Designing a minibinder against a DUF4176 protein

The target, a DUF4176 domain-containing protein from Lactobacillaceae: MNDVILPLGSVVALKDSDGTLLTIVSRGALTEQAGTTYYADYGAVVSPLGLVDVDEIYFFNHENIEEVVFVGYCDAQEQEFEADYPTLIASSQYPKLEITK

The starting binder, 71 residues long: SSEEYMKKAQDVLKEFPKTKILISLEQLMQLVKEAKKRGITPEEFKEKLREGIEANGGKPDFLFLFHFLFN

The two are predicted to dock like this:
Amino acid sequence: MNDVILPLGSVVALKDSDGTLLTIVSRGALTEQAGTTYYADYGAVVSPLGLVDVDEIYFFNHENIEEVVFVGYCDAQEQEFEADYPTLIASSQYPKLEITK
Amino acid sequence: SSEEYMKKAQDVLKEFPKTKILISLEQLMQLVKEAKKRGITPEEFKEKLREGIEANGGKPDFLFLFHFLFN
């Protein structure tokens, strides 16, 4: 689990948060902060609210996860993506997002 | 191969002004996989991707690009 990117639909709680649950909806997400574009392992929305506004998408990395509450749907295609993800982010021309709390 | 396609795709994304990015690296890789499946060369993919983003007002939207590139 800690070694592999999580499937879409996984529900997690982040370190140093108030226990708010987030549902993962994007992997290798691109986001802009202070004029610079970064990649993050995940983009997520608040569970169970869902996508309320595109500006309400939370970006974080695998190491920012405190607890995985639910692991999303995983079939053969998802397993292939999970195996390929390290190569995908190694090809990134964008720096990895650093979470400041 | 996929690395070359991904490099060219990201080069294209950088040509468009700093605006909210609508596409993820995962989605970009899906476009690359489909292009490879269809025999589209890396240079042809780069040109089509640029054209698609331009046709969508400079916004790299996955669904729009998929339809634009592959009909």

The target's site spans strand residues S26 to E32, T37 and Y39, helical residues including F81 and L88, and the S92 to Y94 loop. The binder's first helix lies against that loop, while its second meets target R27, G28 and the neighbouring hydrophobic side chains. Nothing here is measured: every structure and effect on binding comes from a model. Each candidate carries swaps in the binder and is compared with the current lead, initially the starting design.

Q: After I21E, is the binder predicted to hold the target more or less avidly?

A: More avidly, it seems. The loop isoleucine makes no lasting contact, and glutamate only grazes target L30 and T37, so the contacts hardly explain the gain. This candidate becomes the current lead.

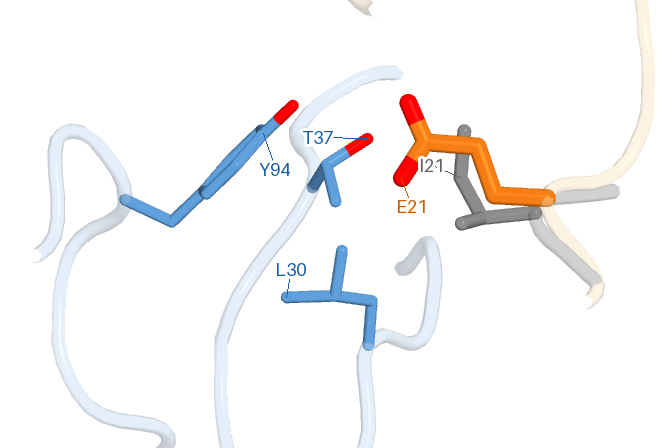
I21E near target L30, T37 and Y94, with the old side chain gray, the new one orange and target residues blue. Here and below, any dashes link polar atoms that lie close in one sampled model; the description keeps to bonds found in a majority of the models.

Q: How would you describe the expected impact of K14M on binding?

A: Negligible, most likely. In the first helix, methionine keeps lysine's packing on target Q93 and Y94 but gives up its hydrogen bonds to Q93, which suggests those bonds are dispensable. The swap is left behind.

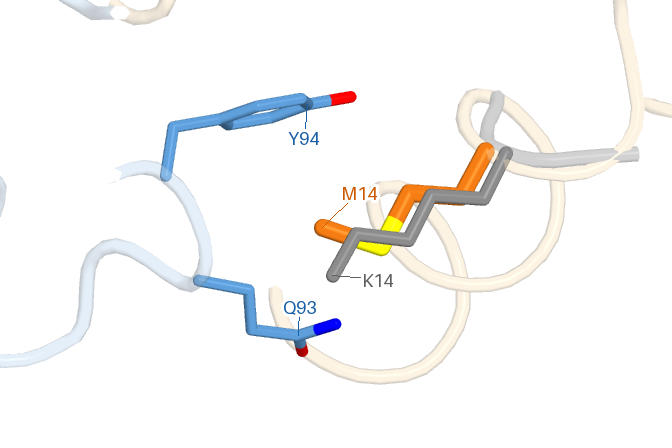
K14M beside target Q93 and Y94.

Q: Does the K20S candidate lose or gain predicted affinity?

A: It gains. Lysine's salt bridge with target D55 disappears, and serine merely brushes target L30, T37 and Y94. Next door, binder E21 gains a hydrogen bond to the backbone of target E32, despite their like charges. Perhaps the smaller residue lets the loop settle better. The current lead now carries I21E+K20S.

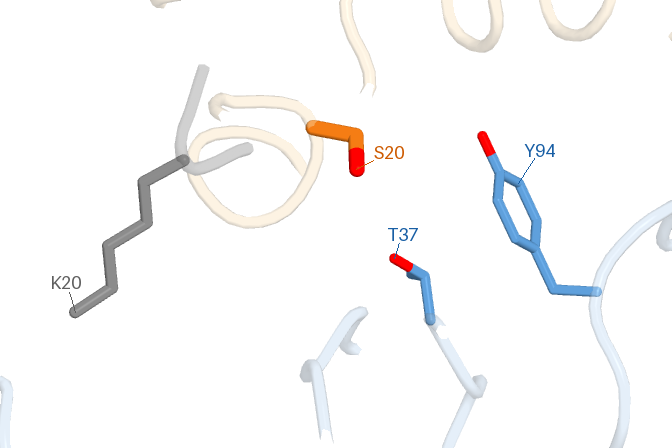
K20S near target T37 and Y94, with the old binder overlaid on the new pose.

Q: Say we build in Q10A+E26L+Q27N. Does the model give a gain, a loss or no real change?

A: A large loss, with no reliable placement on the target. Binder Q10 had hydrogen-bonded to the backbone of target S91 and Q93, and E26 had paired with target R27. Neither replacement side chain can do that work. Binder Q27 had no stable contact, but we cannot apportion blame, and we keep none of the three.

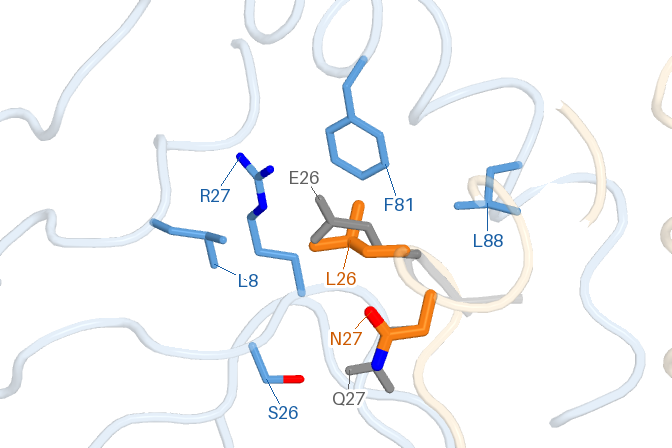
E26L and Q27N on the earlier design's pose, near target S26, R27, F81 and L88.

Q: Is predicted binding diminished in the E26Q candidate?

A: Yes, greatly. In the second helix, glutamine still packs on target F81 but loses both the salt bridge and the packing with target R27. Since the two side chains are nearly the same size, the charge probably matters. We keep glutamate.

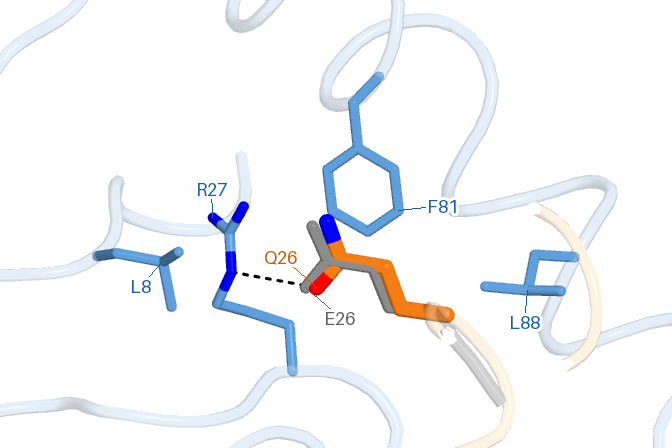
E26Q among target L8, R27, F81 and L88.

Q: After I23Y+S24I+Q30W, is modelled binding more or less avid?

A: Far less avid, and no trustworthy pose emerges. Binder I23 and S24, in the loop, only skim the target's strand, and Q30 skims target F81. All three replacements are bulkier, so crowding is plausible, though no single culprit stands out. The current lead stays.

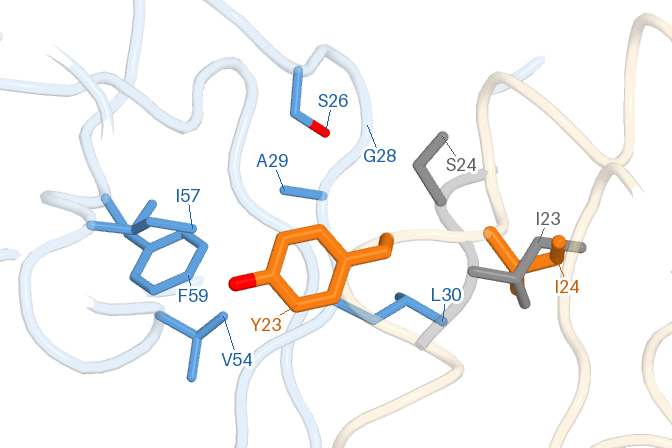
S24I and I23Y on the earlier design's pose, near target S26, G28, A29 and L30.

Q: What impact would you expect from L13M+S24N+L25N?

A: Strongly negative, most likely, and the model cannot dock this candidate convincingly. Binder L13 had rested on target Y94, and S24 had lightly touched the strand. L25 had shared a backbone hydrogen bond with target G28 and nestled against L30, Y39, L88 and Y94. Polar asparagine seems ill suited to that greasy patch, although its effect is not isolated. All three swaps are dropped.

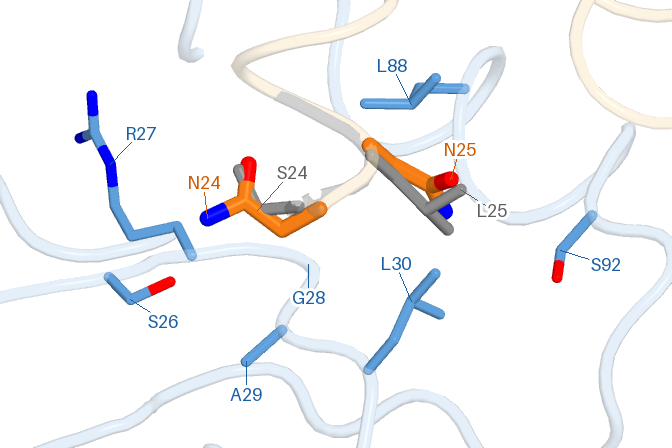
L25N and S24N on the earlier design's pose, near target S26 to L30, L88 and S92.

Q: Can you tell me whether E26D loses or gains computed affinity?

A: It loses a great deal. Yet aspartate keeps the salt bridge with target R27, packs on R27 and F81, and adds a backbone hydrogen bond to R27. Farther off, binder Q10 lets go of target S91 and S92. The shorter side chain may shift the whole binder to reach the arginine; charge alone appears insufficient. Glutamate stays.

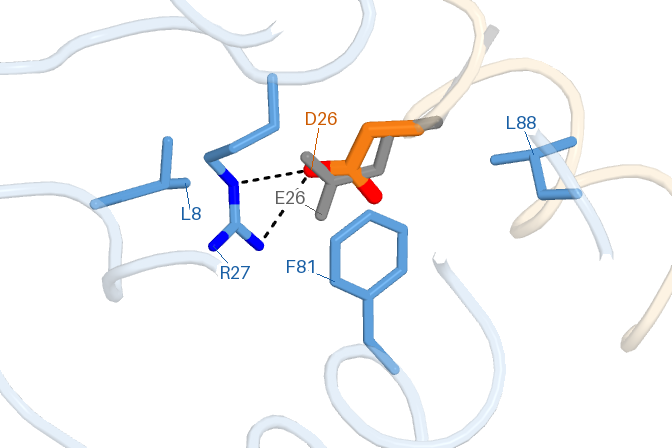
E26D among target L8, R27, F81 and L88.

Q: Say we put K14M into the current lead, which now has S20. Is the forecast a gain, a loss or no real change?

A: No real change. Methionine again packs on target Q93 and Y94, while the hydrogen bonds from binder K14 and K7 to Q93 go. Packing seems to suffice at position 14, but the swap is not adopted here.

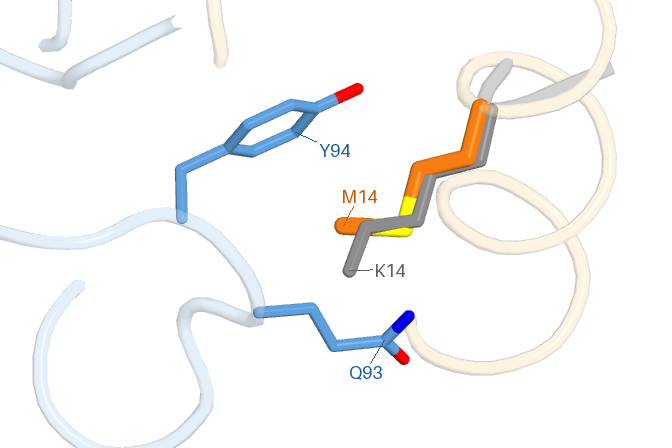
K14M next to target Q93 and Y94.

Q: Does Q10V diminish binding in the model?

A: Yes, plainly. Valine packs on target S92 and Y94 but cannot make glutamine's hydrogen bonds to the backbone of S91 and Q93. Binder K7, D11 and K14 lose their bonds to Q93 too. A long polar side chain here may hold the first helix against the loop. We discard the swap.

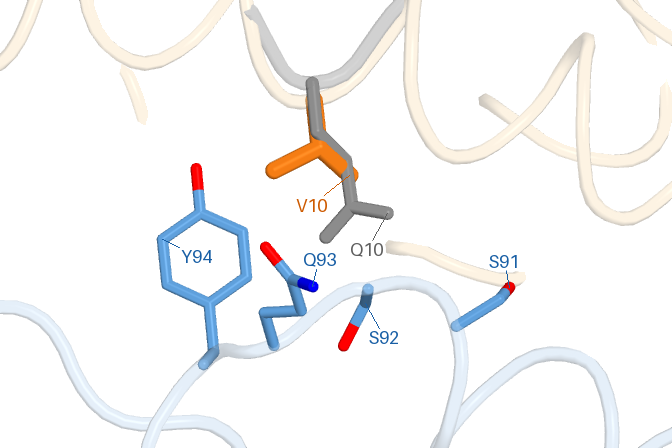
Q10V facing target S91, S92, Q93 and Y94.

Q: With S24G+L25F+E26L, should we expect more or less avid binding?

A: Much less avid, it seems, with no dependable pose. Glycine may loosen the binder's loop, phenylalanine may overfill leucine's place by target G28, and leucine at 26 cannot pair with target R27. Any of these could contribute, and none is retained.

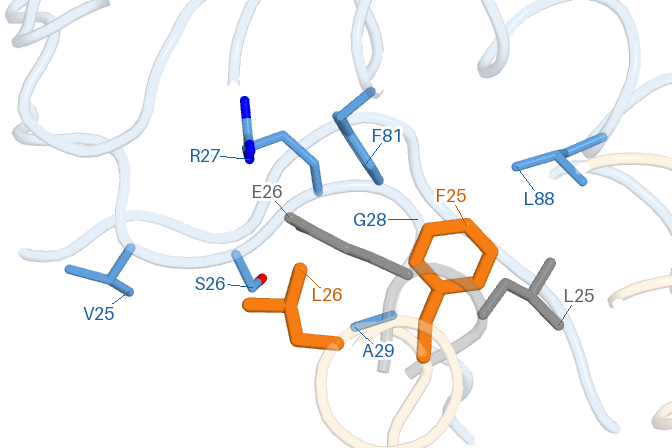
L25F and E26L on the earlier design's pose, near target V25 to A29, F81 and L88.

Q: How would you describe the predicted effect of F68Y on binding?

A: Negligible, most likely. Neither ring, in the binder's fourth helix, keeps contact with the target, so the added hydroxyl has no partner there. The current lead is unchanged.

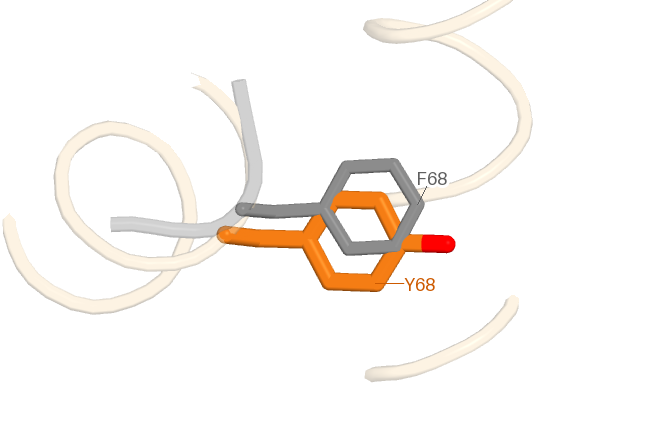
F68Y, with no target residue close enough to draw.

Q: Is H67N expected to lose or gain affinity?

A: Neither. This is also in the fourth helix, and asparagine, like histidine, finds no lasting partner on the target. We keep histidine.

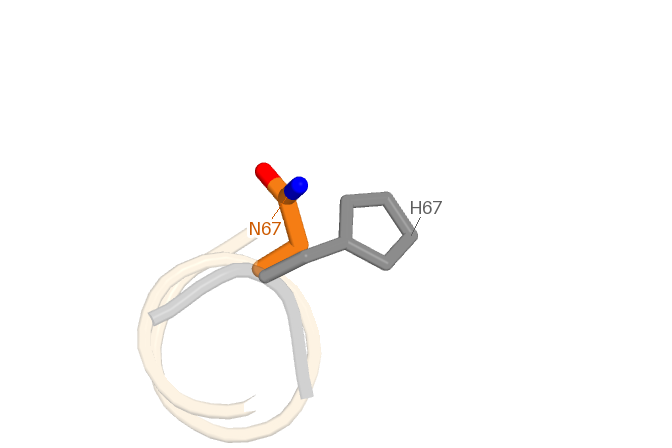
H67N, with no target residue within drawing range.

Q: Say we engineer in E26T. Is the computed result a gain, a loss or no real change?

A: A clear loss, though milder than with glutamine or aspartate. Threonine gives up the salt bridge but packs on target F81 and hydrogen-bonds to the backbone of target R27, which may partly compensate. Glutamate, offering both charge and reach, remains.

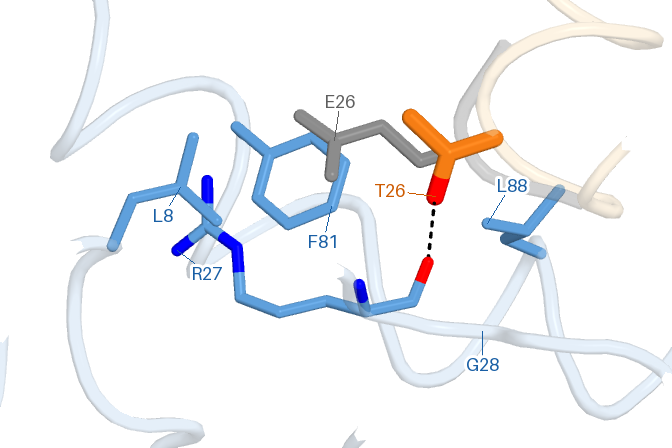
E26T among target L8, R27, G28, F81 and L88.

Q: Is predicted binding diminished in the Q10E+K14M+M29A candidate?

A: No, it is enhanced. Binder E10 keeps a hydrogen bond to the backbone of target Q93, trades the one to S91 for one to S92, and adds packing on Y94. M14 lies on target Q93 and Y94, and the smaller A29 still touches target L88. Binder K33 switches its salt bridge from target D84 to E80. K14M alone was neutral, but we cannot divide the credit within this combination. All three join the current lead.

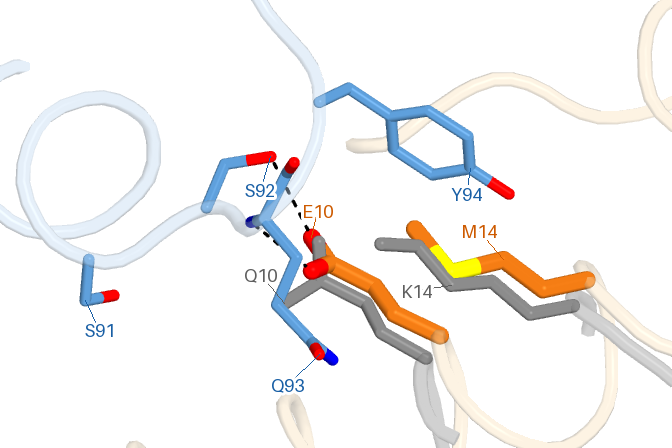
Q10E and K14M along target S91, S92, Q93 and Y94.

Q: After L13Y+E21M+S24A, is the binder predicted to bind more or less avidly?

A: Far less avidly. Binder Y13 packs on target L30 and Y94, which leucine only grazed, and A24 touches the strand about as lightly as serine did. M21, however, loses glutamate's packing on target L30 to E32 and its hydrogen bond to the E32 backbone. That may outweigh new contacts, including a backbone bond between binder I23 and target L30, but the swaps are not separated. None is kept.

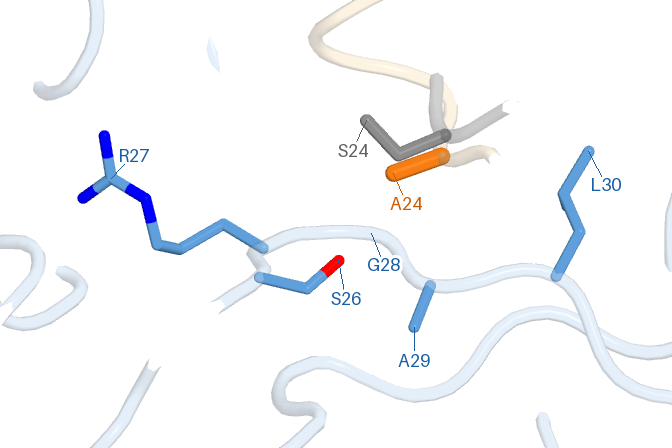
S24A beside target S26, R27, G28, A29 and L30.

The best design carries Q10E+K14M+K20S+I21E+M29A. It is predicted to bind far better than the starting binder, with a confidently modelled interface.

Its sequence: SSEEYMKKAEDVLMEFPKTSELISLEQLAQLVKEAKKRGITPEEFKEKLREGIEANGGKPDFLFLFHFLFN

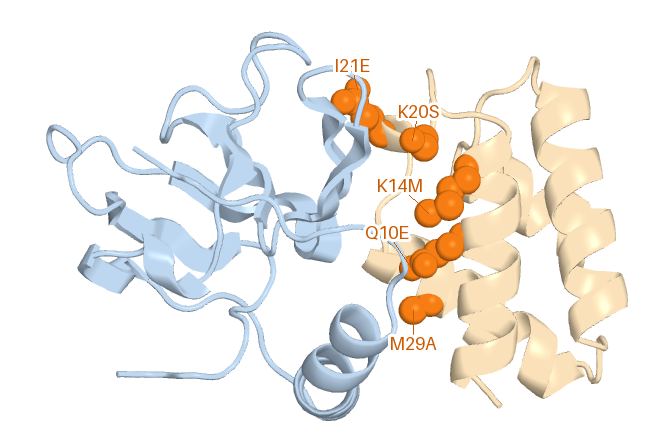
The final complex, with the target pale blue, the binder pale orange and the changed side chains as orange spheres.

What does this target want? The predictions favor glutamate at binder position 26, with the charge and length to meet target R27 while resting on F81. They favor keeping leucine at 25, against target G28, L30, Y39 and Y94, although it was only ever replaced in combinations. Position 10 suits a long polar side chain that hydrogen-bonds to the target's S92 to Y94 loop, supported by binder K7 and D11, while lysine or methionine at 14 supplies packing. In the binder's loop, small serine at 20 and glutamate at 21, reaching the backbone of target E32, do well. Alanine at 29 is compatible with target L88.

The predictions argue against shortening or neutralizing E26 and against valine at 10, and they suggest caution with added bulk at 23 to 25. The swaps tried at 67 and 68, away from the interface, offer no computed benefit.